Mutating a minibinder against a type I restriction modification DNA specificity domain

The target is a bacterial type I restriction modification DNA specificity domain-containing protein, possibly one domain of it: MTLQETVFGEAPPSHWEVTKVKHVLRLKKGNLNAGMVEKNLLSLSYGRIVRRDIESSEGLVPESYEGYQIVEPGDIVLRLTDLQNDKKSLRQGLVTERGIITSAYDAVTCRQSDIPEYWYYFLYALDLCKYYYSLGSGVRQSISFADFPNDWISVPPRNEQQSITERIRTGIDECDALISIVGGNRAAQVAMPDSLLHSLWVRKASTVVEEIGGRQPDTKEAFTTGTDGDARQ

The starting minibinder, which is the first lead, is: MEKGMSFEDAVKELHRDLGKAYKKVLDAMMNPSSSVEAAIEAFDEVVERGLREIYEMFGLERTKRAVEILTKILKQ

Structure prediction before any mutation:
Amino acid sequence: MTLQETVFGEAPPSHWEVTKVKHVLRLKKGNLNAGMVEKNLLSLSYGRIVRRDIESSEGLVPESYEGYQIVEPGDIVLRLTDLQNDKKSLRQGLVTERGIITSAYDAVTCRQSDIPEYWYYFLYALDLCKYYYSLGSGVRQSISFADFPNDWISVPPRNEQQSITERIRTGIDECDALISIVGGNRAAQVAMPDSLLHSLWVRKASTVVEEIGGRQPDTKEAFTTGTDGDARQ
Amino acid sequence: MEKGMSFEDAVKELHRDLGKAYKKVLDAMMNPSSSVEAAIEAFDEVVERGLREIYEMFGLERTKRAVEILTKILKQ
């Protein structure tokens, strides 16, 4: 069975190519920053690749950035460590500019015929379904990309990868718009590190509780011991 | 939800239903023939039905408590 079937619960279109993850996402190896050839320091923060100041002395600074790995636009970075202690972080990031990032993360690349952003969204969906946490049974704190490569996936042709990517962006914008109407401005929504699930829940649950709680202004008889009719409206 | 169900079991059942509804939202985002908007509306129906059933069974204060519990769980 494909990951679409086991994780998402739906059979993909029959014209999609069925193959193994290792044939479409390849772990990059041996691309270390020897000789400090690259100085653009990158970090993974809640599903985004962001620049960091390489001259900063703040936080944990490695002995040398020559041990960092070089990544290129279209690479996808995966943080598959700390699975038991951190279930809040979004663990994938799409690289949009050449730079260096810690070798503790896995960097993968897709086929030249594929759209990297499609694969980023696919991995994002796996993360939101808590798939990575199912791989690392209760005693294992870390996994590597090697734990995936034999899984089966269905792969859309490139033109459909493009259409799906555009649809996901539109869908995210629609979700953000709904959340913004209820919960304030769009910047607050973007700043939330939590899952889309949490955001959808908070938005709707708040509405339902307000409707239930706004049923009537306080009358003293409404707070006596329950009658059969009290729970029924 | 079953009548006579404990509050804890009712919260666990809603948590499972939210997970199922959310999985359908993710599926819709990945499937070109699916409507993301319809999947979100279905998720909202699960939330509303589940919280109103908890309210019917346990009252307003426990409904607010269920929201607090689930909000913490889903934030993780």
């Amino acid at each position: 069975m494909t990951l679409q079937e086991t994780v998402f619960g739906e059979a993909p279109p029959s014209h999609w190519e069925v193959t193994k993850v290792k044939h479409v996402l390849r772990l990059k190896k041996g691309n270390l920053n020897a000789g400090m050839v690259e100085k653009n320091l990158l970090s993974l923060s809640y599903g985004r690749i962001v620049r960091r100041d390489i001259e900063s002395s703040e936080g944990l600074v490695p002995e040398s950035y020559e041990g960092y790995q070089i990544v290129e636009p279209g690479d996808i970075v995966l943080r598959l460590t700390d699975l038991q202690n951190d279930k809040k972080s979004l663990r994938q990031g799409l690289v949009t500019e050449r730079g260096i990032i810690t070798s503790a993360y896995d960097a993968v690349t897709c086929r030249q015929s594929d759209i990297p952003e499609y694969w980023y969204y696919f991995l994002y969906a796996l993360d939101l379904c808590k798939y990575y946490y199912s791989l690392g049974s209760g005693v294992r704190q870390s996994i590597s990309f090697a734990d995936f490569p034999n899984d089966w996936i269905s792969v859309p042709p490139r033109n459909e990868q493009q259409s799906i990517t555009e649809r996901i962006r539109t869908g995210i914008d629609e979700c953000d718009a709904l959340i913004s109407i209820v919960g304030g401005n769009r910047a607050a929504q973007v700043a939330m590190p939590d899952s889309l699930l949490h955001s959808l829940w908070v938005r709707k649950a708040s509405t339902v509780v307000e409707e239930i709680g706004g049923r009537q202004p306080d009358t003293k008889e409404a707070f006596t011991t329950g009658t059969d009719g009290d729970a029924r409206q | 939800m079953e009548k006579g169900m404990s509050f804890e079991d009712a919260v666990k059942e809603l948590h499972r239903d939210l997970g199922k509804a959310y999985k359908k939202v993710l599926d819709a985002m990945m499937n070109p023939s699916s409507s993301v908007e319809a999947a979100i509306e279905a998720f909202d129906e699960v939330v509303e039905r589940g919280l109103r059933e908890i309210y019917e069974m346990f009252g307003l204060e426990r409904t607010k408590r269920a929201v607090e519990i689930l909000t913490k769980i889903l934030k993780q």

All structures and effects on binding come from a model's predictions, and none is measured.

Problem. Binder A28 only grazes target R167, while binder D44 forms a salt bridge with target R203 and leans against K204. Identify the predicted impact of A28S with D44E on binding strength.

Solution. Predicted binding strength decreases. The backbone of S28 hydrogen bonds to target R167, and E44 keeps both partners of the aspartate. These contacts do not explain the decline, and both mutations are dropped.

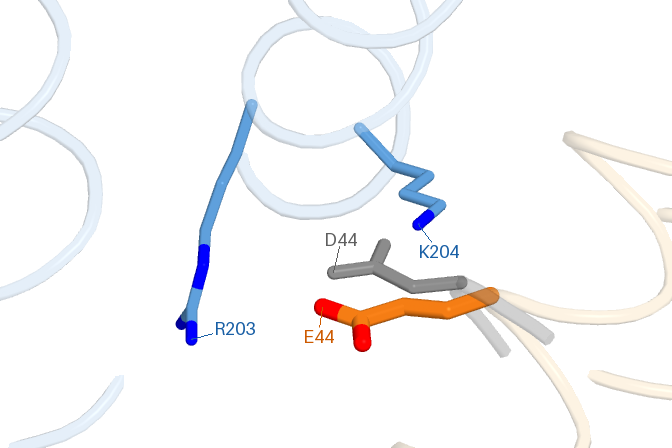
D44E beside target R203 and K204, with the old side chain gray, the new one orange and target residues blue. Each close-up shows one of several predicted models, with close polar atoms joined by dashes; only those that persist from model to model count as bonds in the text.

Problem. Binder M29 rests against target I168 and L196. Binder R52 pairs with target E211 and touches I212. Is predicted binding preserved, improved or reduced following M29K and R52K?

Solution. Reduced. The binder shifts, K29 hardly reaches target L196, and K52 keeps I212 but loses the salt bridge. Burying a charge in a hydrophobic patch and breaking an ion pair are both plausible costs. The current lead stays.

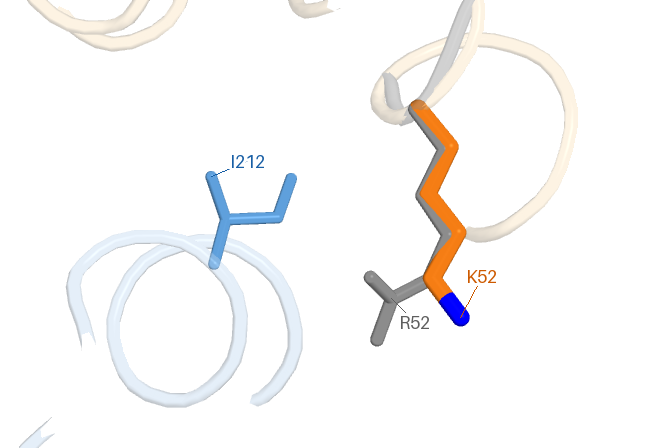
R52K beside target I212, with the old binder overlaid on the new pose.

Problem. Binder K23 hydrogen bonds to the backbone of target V7 and touches F8. Binder L74 sits against target L197, H198 and W201. Do K23L and L74M strengthen or weaken the modelled complex?

Solution. They weaken it. M74 keeps the same neighbors, whereas L23 moves to target C129 and has no side-chain donor for the hydrogen bond. That loss may matter, but the two mutations cannot be separated, and neither is kept.

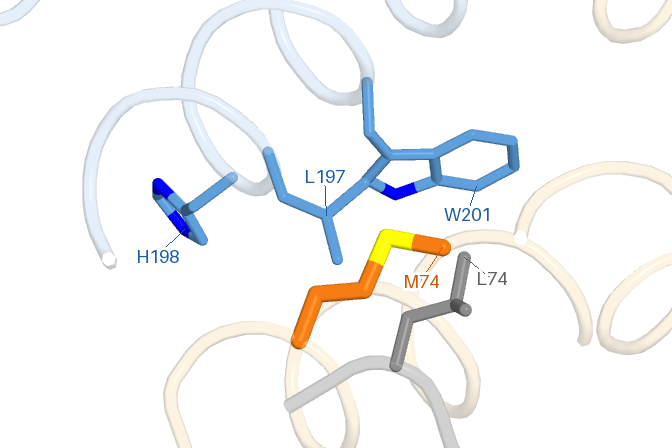
L74M with target L197, H198 and W201.

Problem. In the binder's second helix, F43 covers target L197, L200 and W201. Binder E48 pairs with target K204 and touches V208, but lies near the like-charged E211. Could F43L with E48G boost predicted affinity?

Solution. No, it likely reduces binding. L43 reaches only target L200, and G48 gives up the salt bridge. Lost packing and glycine's tendency to loosen a helix probably outweigh any relief of repulsion. The current lead stands.

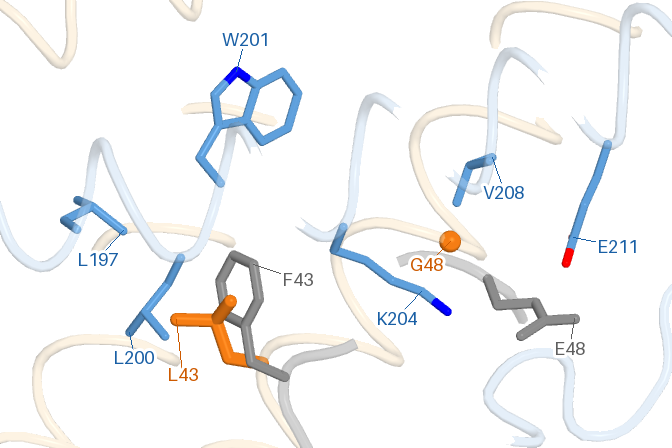
F43L and E48G with target L197, L200, W201, K204, V208 and E211.

Problem. Binder D27 touches target F8 and E10, bringing two negative charges together. What is the expected affinity change for the D27H variant?

Solution. None to speak of is predicted. H27 replaces the repulsion with a hydrogen bond to target E10, but binder K23 loses its hold on target V7 and F8. The gain and loss may cancel, and D27 stays.

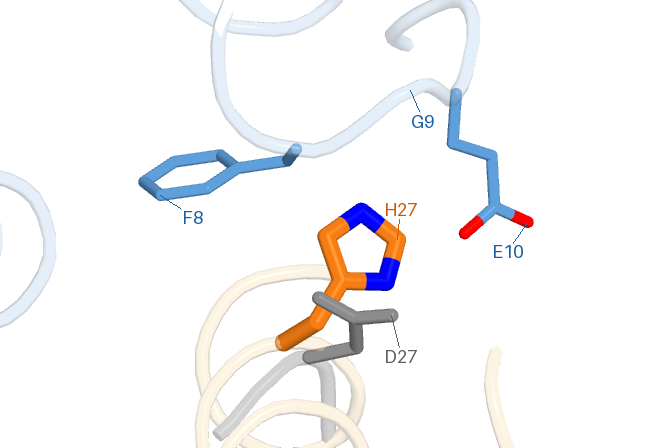
D27H with target F8, G9 and E10.

Problem. In the binder's first helix, L18 meets target W201, and M29 meets target I168 and L196. Identify the predicted impact of L18A with M29S.

Solution. Predicted binding strength decreases. Neither small side chain keeps a steady contact, and the binder settles in a shifted position. Both sites probably need more hydrophobic reach, so the variant is set aside.

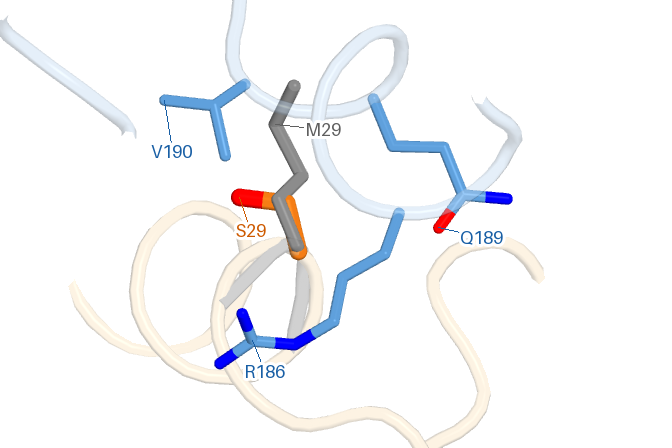
M29S with target R186, Q189 and V190, the old binder overlaid on the new pose.

Problem. Binder T71, in the third helix, hydrogen bonds to target W201. Is predicted binding preserved, improved or reduced following T71F?

Solution. Reduced, and the model cannot place the binder with confidence. Phenylalanine lacks the hydroxyl and is much larger, so it may both break the bond and crowd the tryptophan. T71 is retained.

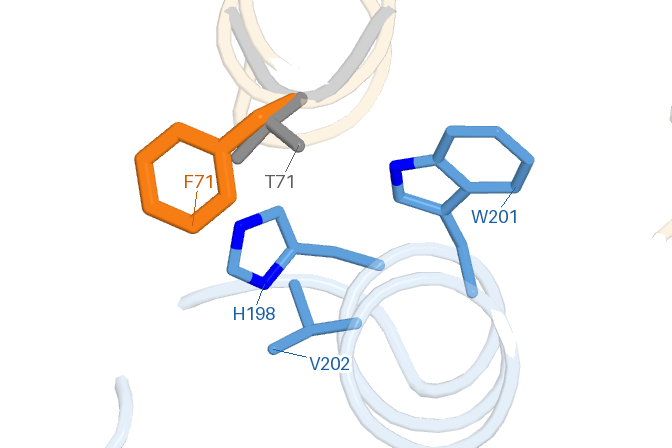
T71F with target H198, W201 and V202, the variant overlaid on the earlier pose.

Problem. Binder D44 pairs with target R203, and binder L70 lies against target W201. Do D44F and L70K strengthen or weaken the modelled complex?

Solution. They weaken it greatly, leaving no reliable binding geometry. One mutation removes a charge beside two basic target residues, and the other adds a charge to a hydrophobic cluster. Either could be responsible, and both are discarded.

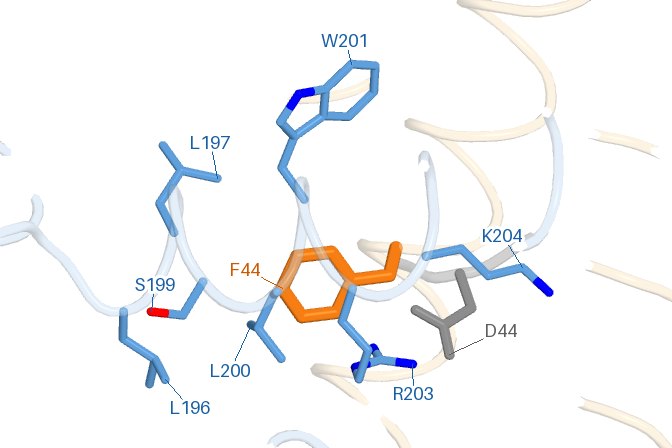
D44F with target L196, L197, S199, L200, W201, R203 and K204, the variant overlaid on the earlier pose.

Problem. Binder D44 faces target R203 and K204, while binder Y55 leans on target I212. Could D44E with Y55R boost predicted affinity?

Solution. No, it likely reduces binding, and the binder's placement becomes uncertain. Arginine may cover an isoleucine less well than an aromatic ring does. However, D44E also appears in an earlier weaker variant, so it may share the cost. The current lead is unchanged.

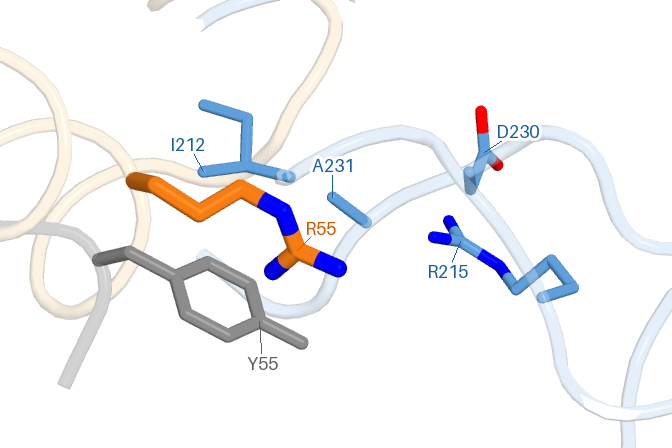
Y55R with target I212, R215, D230 and A231.

Problem. Binder D44 offers its carboxylate to target R203 and also touches K204. What is the expected affinity change for D44S alone?

Solution. A predicted decrease, with no dependable pose. Serine is short and neutral, so loss of the salt bridge is a likely cause. Since the glutamate variants also fall short, length may matter as well as charge. D44 remains.

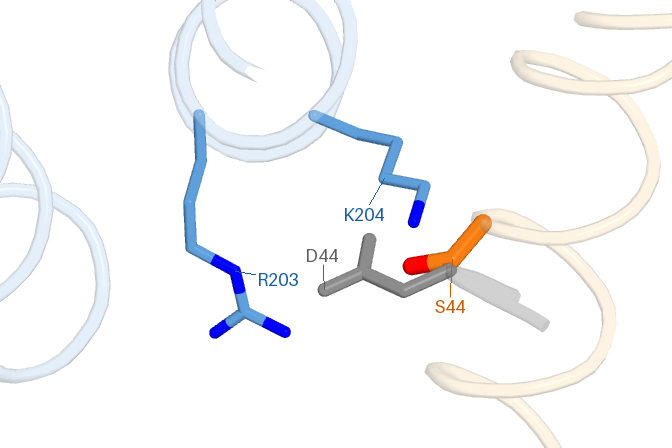
D44S with target R203 and K204.

Problem. Binder Y22 lies among target L128, L196, L197 and L200. Binder P32, in a loop, touches target I164. Identify the predicted impact of Y22M with P32W.

Solution. Predicted binding strength decreases, and the model is unsure where the binder sits. Methionine may fill the leucine patch less well, or replacing proline may unsettle the loop. Neither mutation is carried forward.

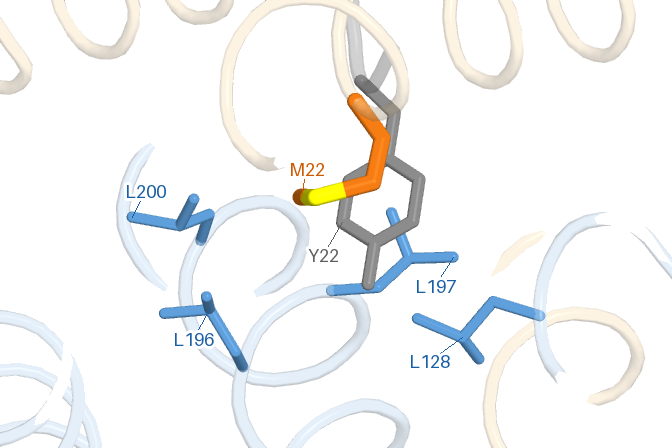
Y22M with target L128, L196, L197 and L200.

Problem. Binder L18 contacts target W201, and binder M29 contacts target I168 and L196. Is predicted binding preserved, improved or reduced following L18M and M29W?

Solution. Reduced, without a trustworthy pose to inspect. Methionine is close to leucine in size, so the bulky ring at position 29 is the likelier obstacle, although the pair does not prove it. The starting design is still the current lead.

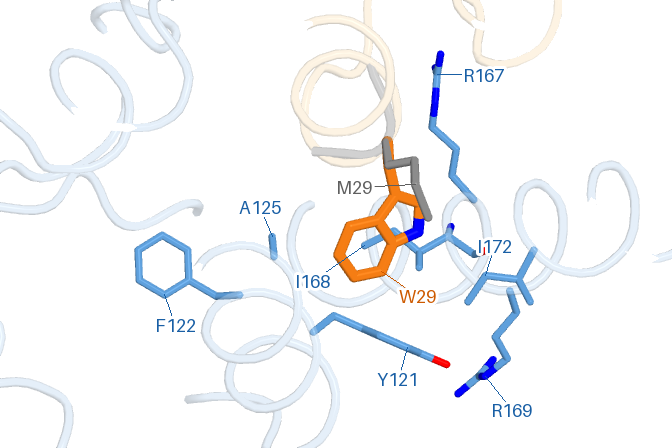
M29W with target Y121, F122, A125, R167, I168, R169 and I172, the variant overlaid on the earlier pose.

Problem. Binder L26, in the first helix, touches target L128. Does L26I strengthen or weaken the modelled complex?

Solution. It strengthens it greatly. I26 reaches target Y124 and A125 as well as L128. Binder Y22 gains hydrogen bonds to target Y124 and the P193 backbone, and binder K23 switches its bond from the backbone of target V7 to that of T6. The repulsion between binder D27 and target E10 also disappears. Branching closer to the backbone seems to seat the whole helix better, and this variant becomes the current lead.

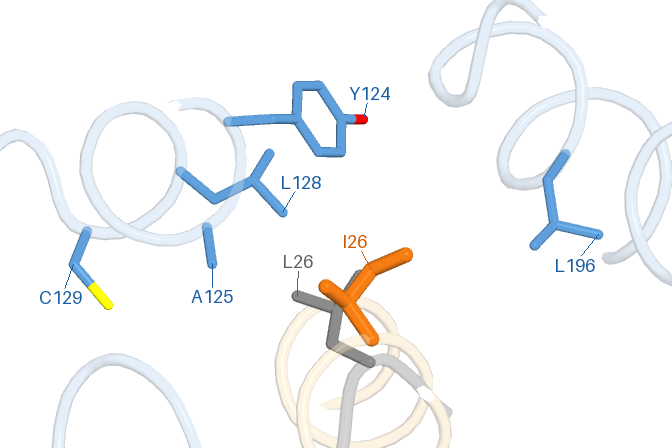
L26I with target Y124, A125, L128, C129 and L196.

Problem. Binder Y22 now hydrogen bonds to target Y124 and the P193 backbone, while nestling against Y124, L128, L196, L197 and L200. Could Y22M boost predicted affinity?

Solution. No, it likely reduces binding sharply. M22 keeps target L196, L197 and L200 but loses the rest, and neighboring binder K23 loses contacts too. Tyrosine probably suits this site because its ring fills the patch while its hydroxyl ties it down. Y22 is kept.

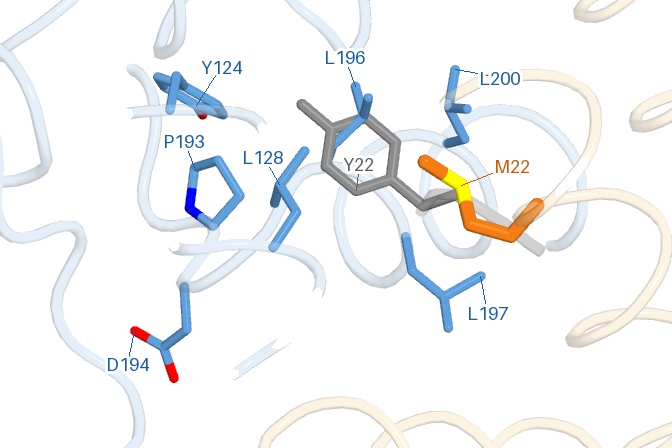
Y22M with target Y124, L128, P193, D194, L196, L197 and L200.

Problem. Binder M29 spans target I168 and L196. What is the expected affinity change for the M29I variant?

Solution. A large predicted decrease. I29 touches only target I168, and binder K23, D27 and N31 each lose a contact. Together with the lysine, serine and tryptophan variants, this suggests a site that needs a long, slender, uncharged side chain. M29 stays.

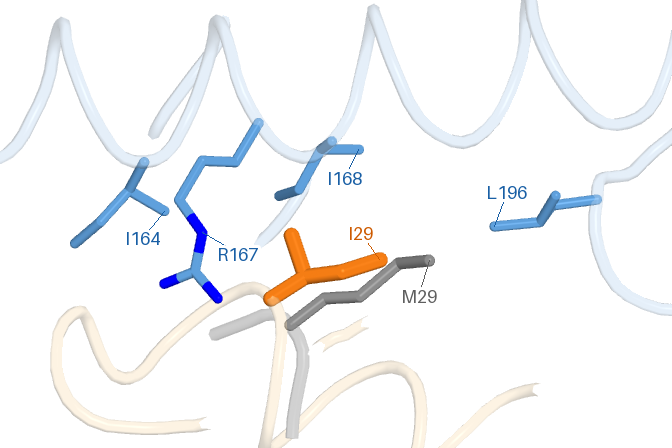
M29I with target I164, R167, I168 and L196.

Problem. Binder L18 touches target W201, and binder I26 touches target Y124, A125 and L128. Identify the predicted impact of L18M with I26W.

Solution. Predicted binding strength increases. M18 keeps the contact with target W201. W26 retains the isoleucine's partners, adds target Y121, I168, P193 and L196, and hydrogen bonds to the Y121 backbone. The indole appears to fill a roomy pocket, though neither mutation is tested alone. Both pass into the current lead.

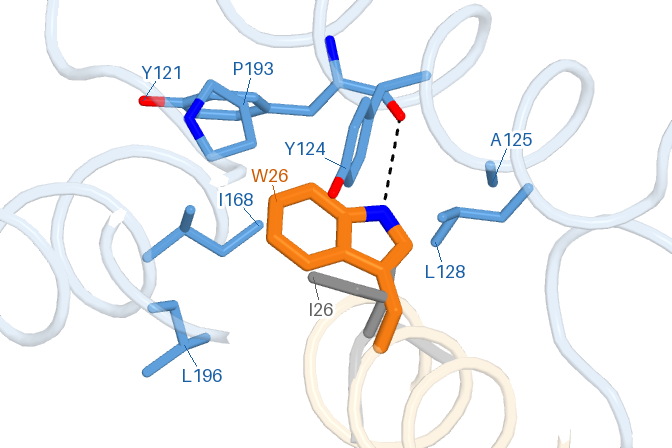
I26W with target Y121, Y124, A125, L128, I168, P193 and L196.

Problem. Binder S33, in the loop, brushes target E10, A11, P12 and P13. Binder E48 pairs with target K204 and touches V208, close to E211. Is predicted binding preserved, improved or reduced following S33M and E48S?

Solution. Greatly reduced, and no convincing pose emerges. As in the E48G variant, the salt bridge to target K204 is forfeited, which may be the cause. Methionine could also crowd the target's loop. Neither mutation is adopted.

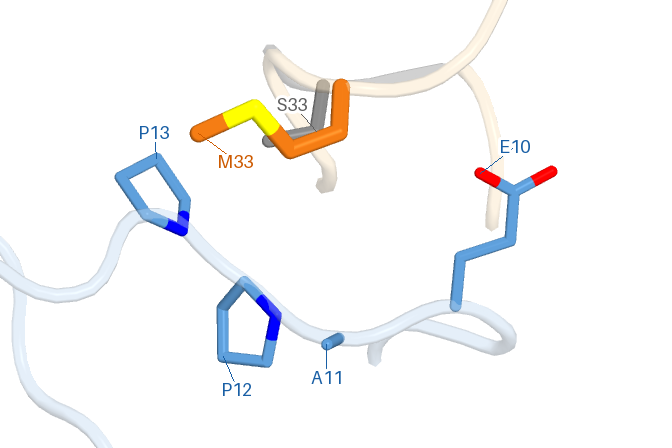
S33M with target E10, A11, P12 and P13, the variant overlaid on the earlier pose.

The best design overall differs from the start by L18M and L26W, and has a confidently modelled interface and much stronger predicted binding: MEKGMSFEDAVKELHRDMGKAYKKVWDAMMNPSSSVEAAIEAFDEVVERGLREIYEMFGLERTKRAVEILTKILKQ

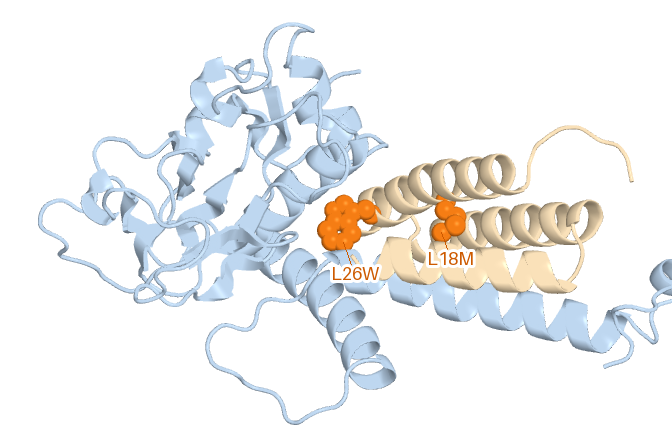
The whole final complex, with the target pale blue, the binder pale orange and side chains that differ from the start as orange spheres.

The predictions favor a binder whose first helix fills the hydrophobic groove lined by target Y121, Y124, L128, I168 and L196. Binder position 22 suits tyrosine, for its ring and hydroxyl, and position 29 suits methionine, for its reach. Position 26 does much better with isoleucine than leucine, and better still with tryptophan when accompanied by M18.

A second modelled anchor is target W201, surrounded by the binder's hydrophobic L14, M18, F43, V47, L51, V67, L70 and L74, with a hydrogen bond from the small, polar T71. Alongside it, the predictions favor keeping binder D44, E48 and R52 opposite target R203, K204 and E211. Only the D44 pairing is probed by a single mutation.

The predictions argue against methionine at binder position 22, isoleucine at 29, a bulky ring at 71 and loss of the aspartate at 44. On the less certain evidence of paired mutations, they also discourage shrinking the hydrophobic anchors, putting charges among them or giving up the other salt bridges.